# Side-chain swaps in a nanobody against ThiS

The target was the bacterial sulfur carrier protein ThiS.

Target sequence: MQIVVNGREMTVAAGATLRQVLDDLGLGEAPVVAEVDGEIIPREQWGGFVLQPQGRVEVVRFVGGG

Starting nanobody, numbered sequentially along the chain: QVQLVESGGGLVQPGGRLRLSCAASGFTFSDFRMQWYRQSPGTERELVAAISASGGRTDYGDSVKGRFTISRDNAKTTVYLEMNSLKPEDTATYYCSAFSPWDNYWGRGTQVTVSS

The predicted pose of the binder on its target:
């Protein structure tokens, strides 16, 4: 199935979770916020969040005070 | 500068094997999901295989499952595609791709031709 990550299509296995997708992208431990179809998904819920075909994922890095 | 350089393509008979390599430079390789796509003339580009940034998960297109294997070596910043039991329908230009939410890079491609 295909999903859209920050406006770019990404092909993933059917039934992929948000956790799996973010881990595939190297972001599982990163300071990021993930939003799916307009709703922010808390990090503790990523593993239980099953993505749908054409699901829209937006990923934003937090930048701490520096 | 970012580079993805594919190699290992060529002409092979049906039932044969090839191993493709994609050497990467100019970006943090371990942060990217790596992908192989292919395209034949007159068709749209299709995903062949993908491997997670850590290397722990792989995905394959239905037509190549069981025949192709993707792998990566983060120390060598290289992704591989081992292709076995090749068929004429596998004939295509094979492209290496690096994907993240913020950057998407493509190689120039390597030709694979399967013909008797």
């Amino acid at each position: 199935m295909q999903i859209v990550v920050n406006g770019r299509e990404m092909t993933v296995a059917a039934g992929a979770t948000l956790r799996q997708v973010l881990d595939d992208l190297g972001l599982g431990e990163a300071p990021v916020v993930a939003e799916v179809d307009g709703e922010i998904i808390p990090r503790e819920q990523w593993g239980g969040f099953v993505l749908q075909p054409q699901g829209r994922v937006e990923v934003v890095r937090f930048v701490g005070g520096g | 500068q970012v580079q993805l350089v594919e190699s290992g393509g060529g002409l092979v008979q049906p039932g044969g094997r090839l191993r493709l390599s994609c050497a990467a430079s100019g970006f943090t390789f371990s942060d990217f999901r790596m992908q192989w796509y292919r395209q034949s003339p007159g068709t749209e580009r299709e995903l062949v295989a993908a491997i997670s940034a850590s290397g722990g998960r792989t995905d394959y297109g239905d037509s190549v499952k069981g025949r192709f294997t993707i792998s990566r070596d983060n120390a060598k910043t290289t992704v591989y595609l081992e292709m076995n039991s090749l068929k004429p329908e596998d004939t295509a230009t094979y492209y290496c791709s690096a994907f993240s939410p913020w950057d998407n890079y493509w190689g120039r491609g390597t030709q694979v031709t399967v013909s008797s």

All structures and binding effects described here were computed rather than measured.

## Round 1

Swapping A to V at position 53 and D to N at position 103 was computed to be favorable, and the pair entered the baseline. In CDR2, V53 kept alanine's backbone hydrogen bond with target D24 and added packing against target L25 and G26. In CDR3, D103 had made no steady contact, and N103 only grazed target R8. The extra packing seemed the likelier cause, though neither swap was tested alone.

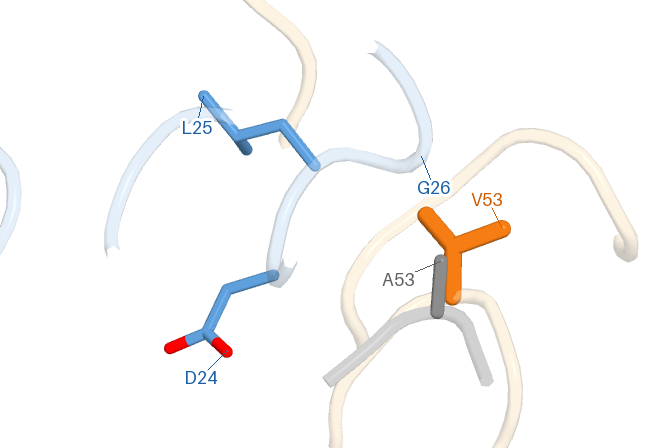
A to V at position 53, with the old side chain in gray, the new one in orange, and target D24, L25 and G26 in blue. Dashes in these pictures mark polar contacts in a single prediction; the discussion ignores those that don't recur across predictions.

## Round 2

W to T at position 102 was predicted to be strongly deleterious. This CDR3 tryptophan had rested against target L27, V59 and R61, whereas threonine kept only the backbone hydrogen bond to target R8. Binder F99 and P101 also lost some packing, suggesting that the large ring helped seat the whole loop.

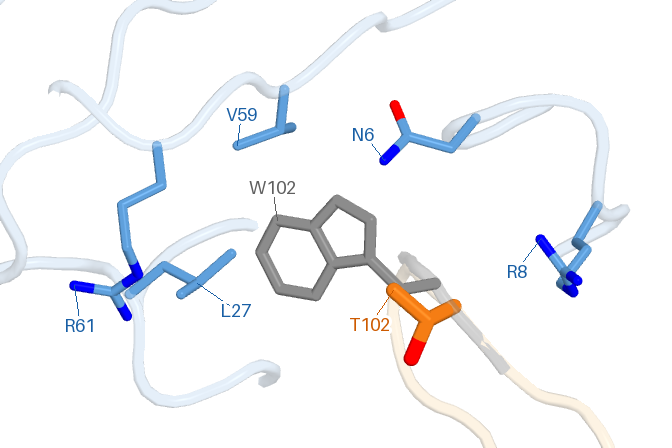
W to T at position 102, near target R8, L27, V59 and R61.

## Round 3

R to V at position 33 was computed to be highly unfavorable. From CDR1, arginine had lain against target M10 and L25, hydrogen-bonded to the T11 backbone and formed a salt bridge with D24. The variant could not be placed reliably, probably because valine lacks both the reach and the polar tip.

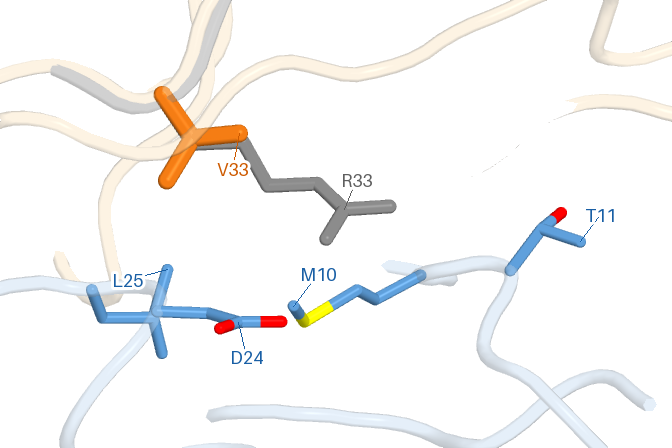
R to V at position 33, overlaid on the baseline pose with target M10, T11, D24 and L25.

## Round 4

Together, S to I at position 52 and F to W at position 99 were predicted to be severely deleterious. S52 in CDR2 had touched target D24, while F99 in CDR3 had covered target V5, R8, E9, M10 and L25. No dependable binding mode emerged. Either bulkier side chain might have crowded the interface.

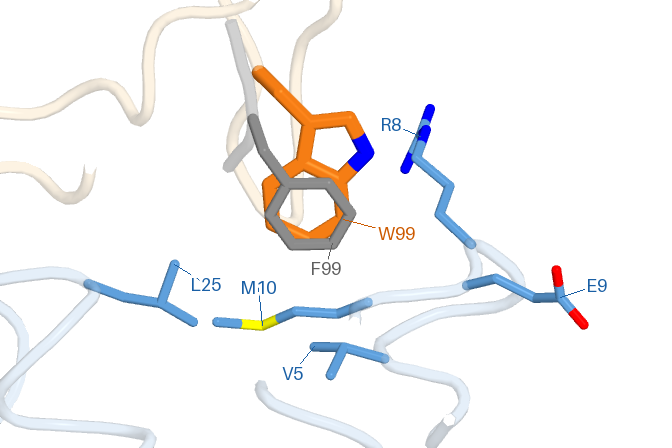
F to W at position 99, among target V5, R8, E9, M10 and L25.

## Round 5

F to I at position 99 with N to M at position 104 was computed to be very unfavorable. Of phenylalanine's target partners, isoleucine retained only M10, and binder R33 and P101 lost packing too. In CDR3, M104 leaned on target R8, which asparagine had merely brushed, but that apparently could not make up for the missing ring.

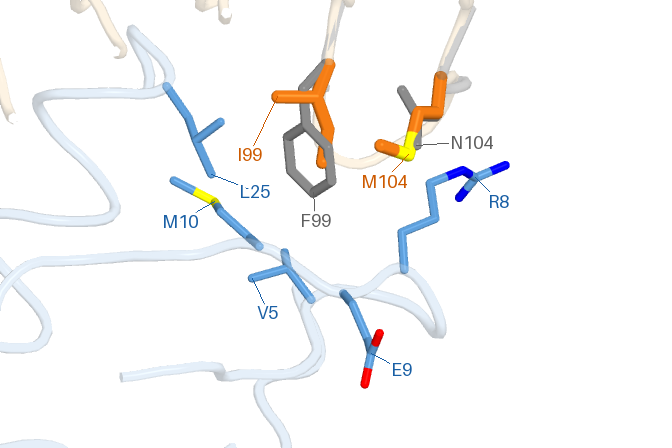
F to I at position 99 and N to M at position 104, with target V5, R8, M10 and L25.

## Round 6

For P to D at position 101, the predicted effect was strongly deleterious. This CDR3 proline had nestled against target V5, N6, L25 and L27, with backbone hydrogen bonds to N6 and R8. The variant's placement was uncertain. Aspartate plausibly put a charge on a largely nonpolar patch while loosening the loop.

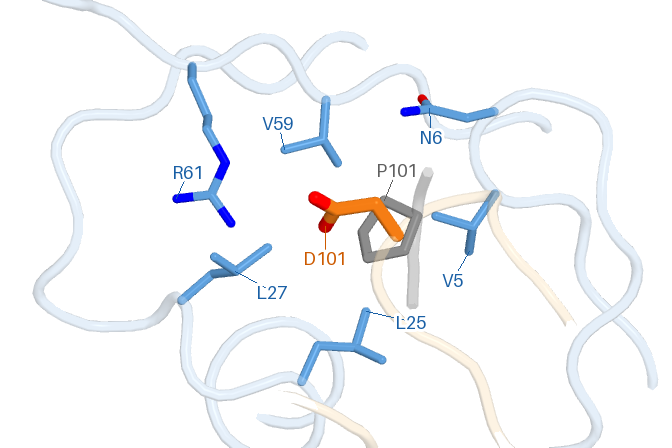
P to D at position 101, overlaid on the baseline pose with target V5, N6, L25 and L27.

## Round 7

Reverting V to A at position 53 while swapping P to E at position 101 was computed to be highly unfavorable. No convincing complex was found. Alanine had been tolerated in the starting design, so suspicion fell mainly on glutamate, another acid replacing proline beside target V5, L25 and L27.

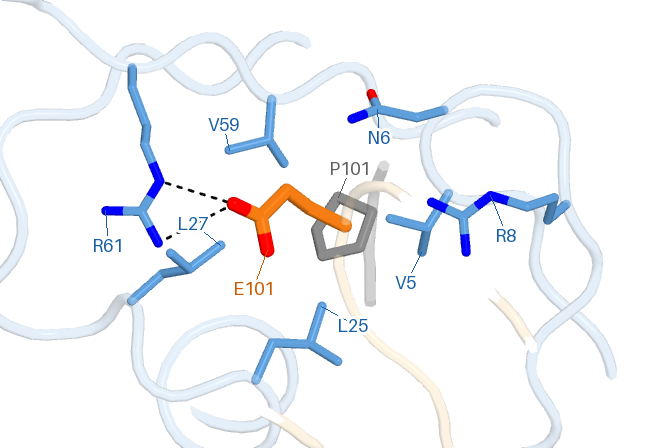
P to E at position 101, near target V5, N6, R8, L25 and L27.

## Round 8

N to R at position 104 was predicted to be beneficial and was carried into the baseline. Asparagine had hardly reached target R8, but the longer arginine hydrogen-bonded to the backbone of target E9. That bond may have outweighed two losses elsewhere: binder R33's salt bridge with target D24, and binder F99's packing against target E9.

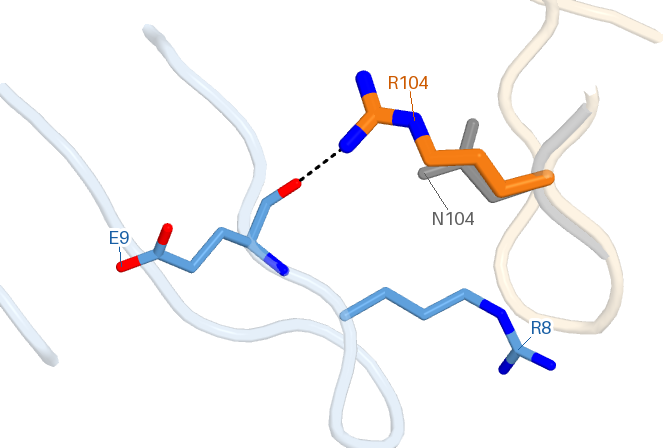
N to R at position 104, beside target R8 and E9.

## Round 9

R to P at position 33 plus S to G at position 52 was computed to be very unfavorable against the new baseline. The swaps removed arginine's hold on target M10, T11 and L25 and the serine side chain beside target D24, leaving no trustworthy pose. Proline and glycine could also have altered the loop shapes.

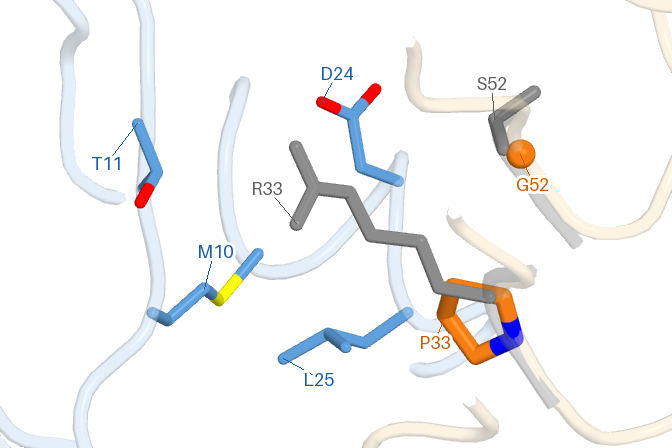
R to P at position 33 and S to G at position 52, overlaid on the baseline pose with target M10, T11, D24 and L25.

## Round 10

V to A at position 53 and F to L at position 99 were jointly predicted to be strongly deleterious. Alanine kept the backbone hydrogen bond but gave up packing against target D24, L25 and G26. Leucine held target R8, M10 and L25 but missed V5, and binder R57 stopped packing against target D24. These modest losses may have added up.

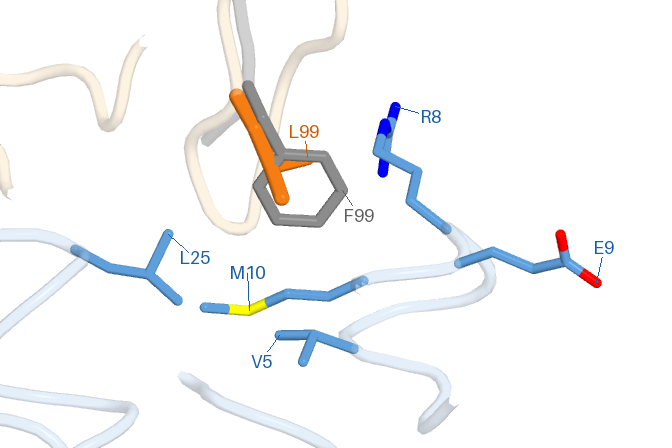
F to L at position 99, among target V5, R8, M10 and L25.

## Round 11

Swapping R to Y at position 33 and S to Y at position 52 was computed to be highly unfavorable. The nanobody had no well-defined position on ThiS. Rigid Y33 may have been unable to copy arginine's bond to target T11, and Y52 may have been too large beside target D24.

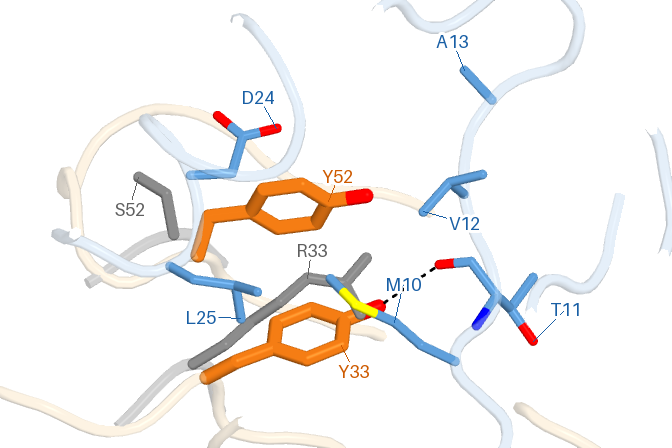
R to Y at position 33 and S to Y at position 52, with target M10, T11, D24 and L25.

## Round 12

R to Y at position 33 combined with F to Y at position 99 was predicted to be severely deleterious. Both original residues had contacted target M10 and L25. The nanobody now shifted, putting Y33 against target E58 and V60, and Y99 against target V60 and R61. These new contacts appeared to be poor substitutes.

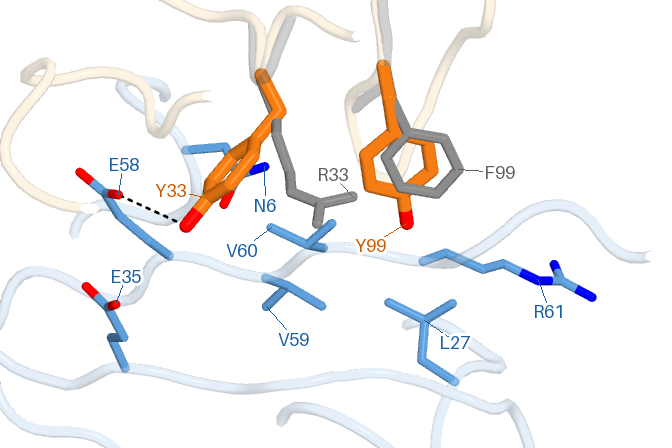
R to Y at position 33 and F to Y at position 99, with the old binder overlaid on the new pose near target E58, V60 and R61.

## Round 13

With V to Y at position 53 and W to V at position 102, the computed result was very unfavorable. No reliable arrangement emerged. Valine was probably too small to span target L27, V59 and R61 as tryptophan had, and tyrosine may have fitted poorly against target D24, L25 and G26.

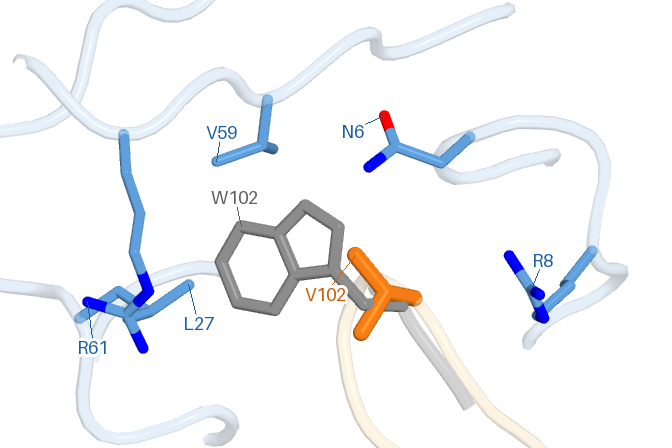
W to V at position 102, overlaid on the baseline pose with target L27, V59 and R61.

## Round 14

On its own, R to S at position 33 was predicted to be strongly deleterious. Packing against target M10 and the bond to T11 disappeared, the nanobody moved, and serine only skimmed target D24 and L25. Alongside round 3, this suggested that a short side chain, polar or not, could not do arginine's job.

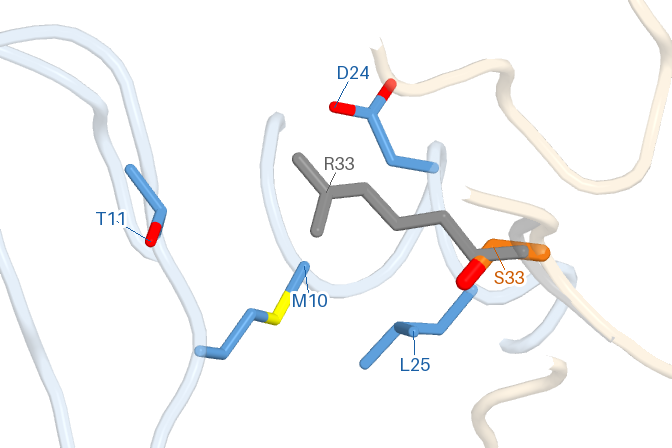
R to S at position 33, near target M10, T11, D24 and L25.

## Round 15

V to Y at position 53 paired with F to N at position 99 was computed to be highly unfavorable. The binding geometry was left unresolved. Small, polar asparagine likely suited target V5, M10 and L25 less well than phenylalanine, though its effect could not be separated from tyrosine's.

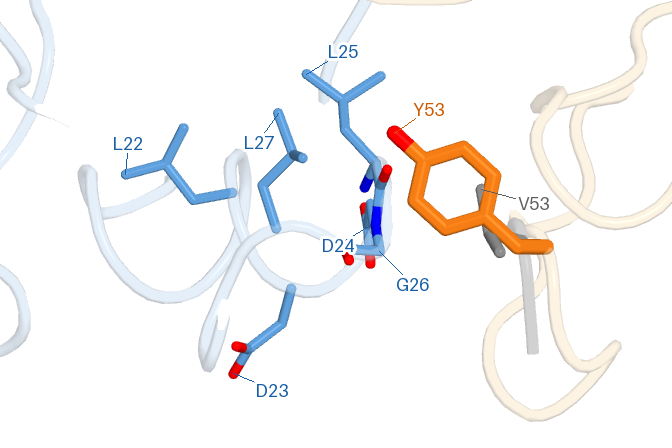
V to Y at position 53, overlaid on the baseline pose with target D24, L25 and G26.

## Round 16

W to Y at position 102 and N to E at position 103 were together predicted to be deleterious. Tyrosine preserved the backbone hydrogen bond to target R8 but lost the packing against L27, V59 and R61. Binder E103, like N103, scarcely met target R8, so the smaller ring was the more plausible cause.

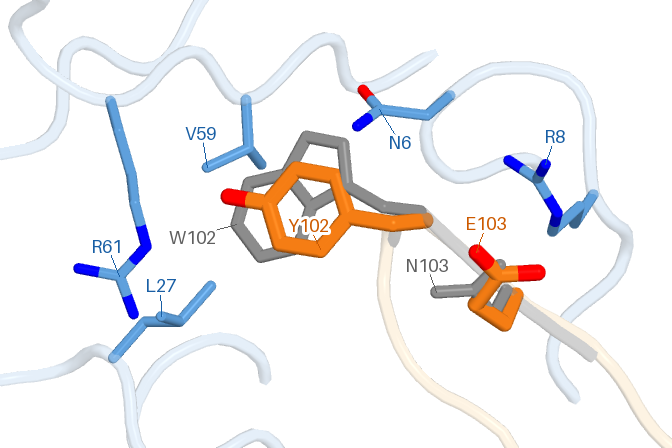
W to Y at position 102 and N to E at position 103, with target R8, L27, V59 and R61.

## Round 17

R to M at position 33 with V to H at position 53 was computed to be very unfavorable. The variant could not be positioned with any certainty. Methionine is long but cannot donate arginine's hydrogen bond to target T11, and histidine may have disturbed the close fit at target D24, L25 and G26.

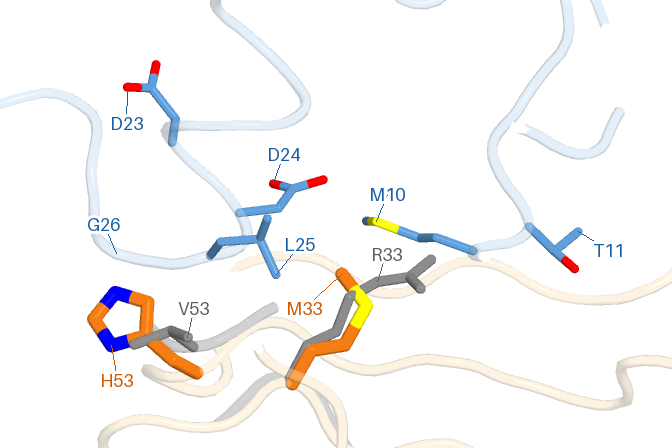
R to M at position 33 and V to H at position 53, with target M10, T11, D24, L25 and G26.

## The resulting design

The best design came from round 8 and carried A to V at position 53, D to N at position 103 and N to R at position 104. Relative to the start, the combination was predicted to be strongly beneficial, with a confidently modelled interface.

Final sequence: QVQLVESGGGLVQPGGRLRLSCAASGFTFSDFRMQWYRQSPGTERELVAAISVSGGRTDYGDSVKGRFTISRDNAKTTVYLEMNSLKPEDTATYYCSAFSPWNRYWGRGTQVTVSS

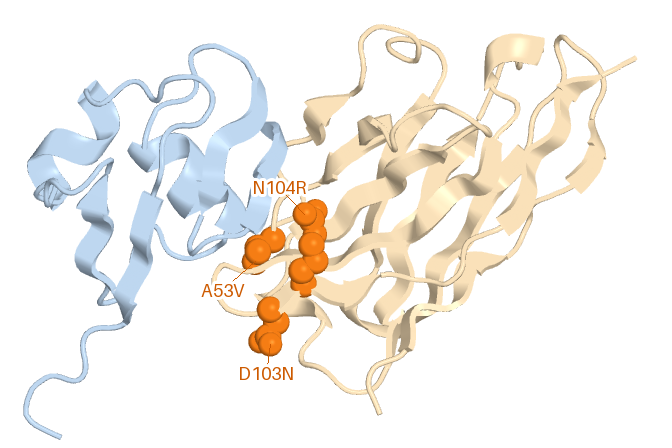
The final complex, with ThiS in pale blue, the nanobody in pale orange and the changed side chains as orange spheres.

## What ThiS wanted from a binder

The predictions favored a nonpolar CDR3 core: F99 over target V5, M10 and L25, P101 against target V5, L25 and L27, and the large W102 ring across target L27, V59 and R61. They also favored long hydrogen-bond donors reaching the target backbone, with binder R33 meeting T11 and binder R104 meeting E9.

Around target D24, the preferred CDR2 had a small S52 and a compact, nonpolar V53. Binder R57 formed a salt bridge with that aspartate, binder D59 placed a like charge near it, and framework L47 touched target T11, but none of these three was varied.

The predictions argued against shortening binder R33 or W102 and against an acid at position 101. Every design replacing binder F99, or adding bulk at 52 or a ring at 53, also fared much worse, although those swaps always came in pairs.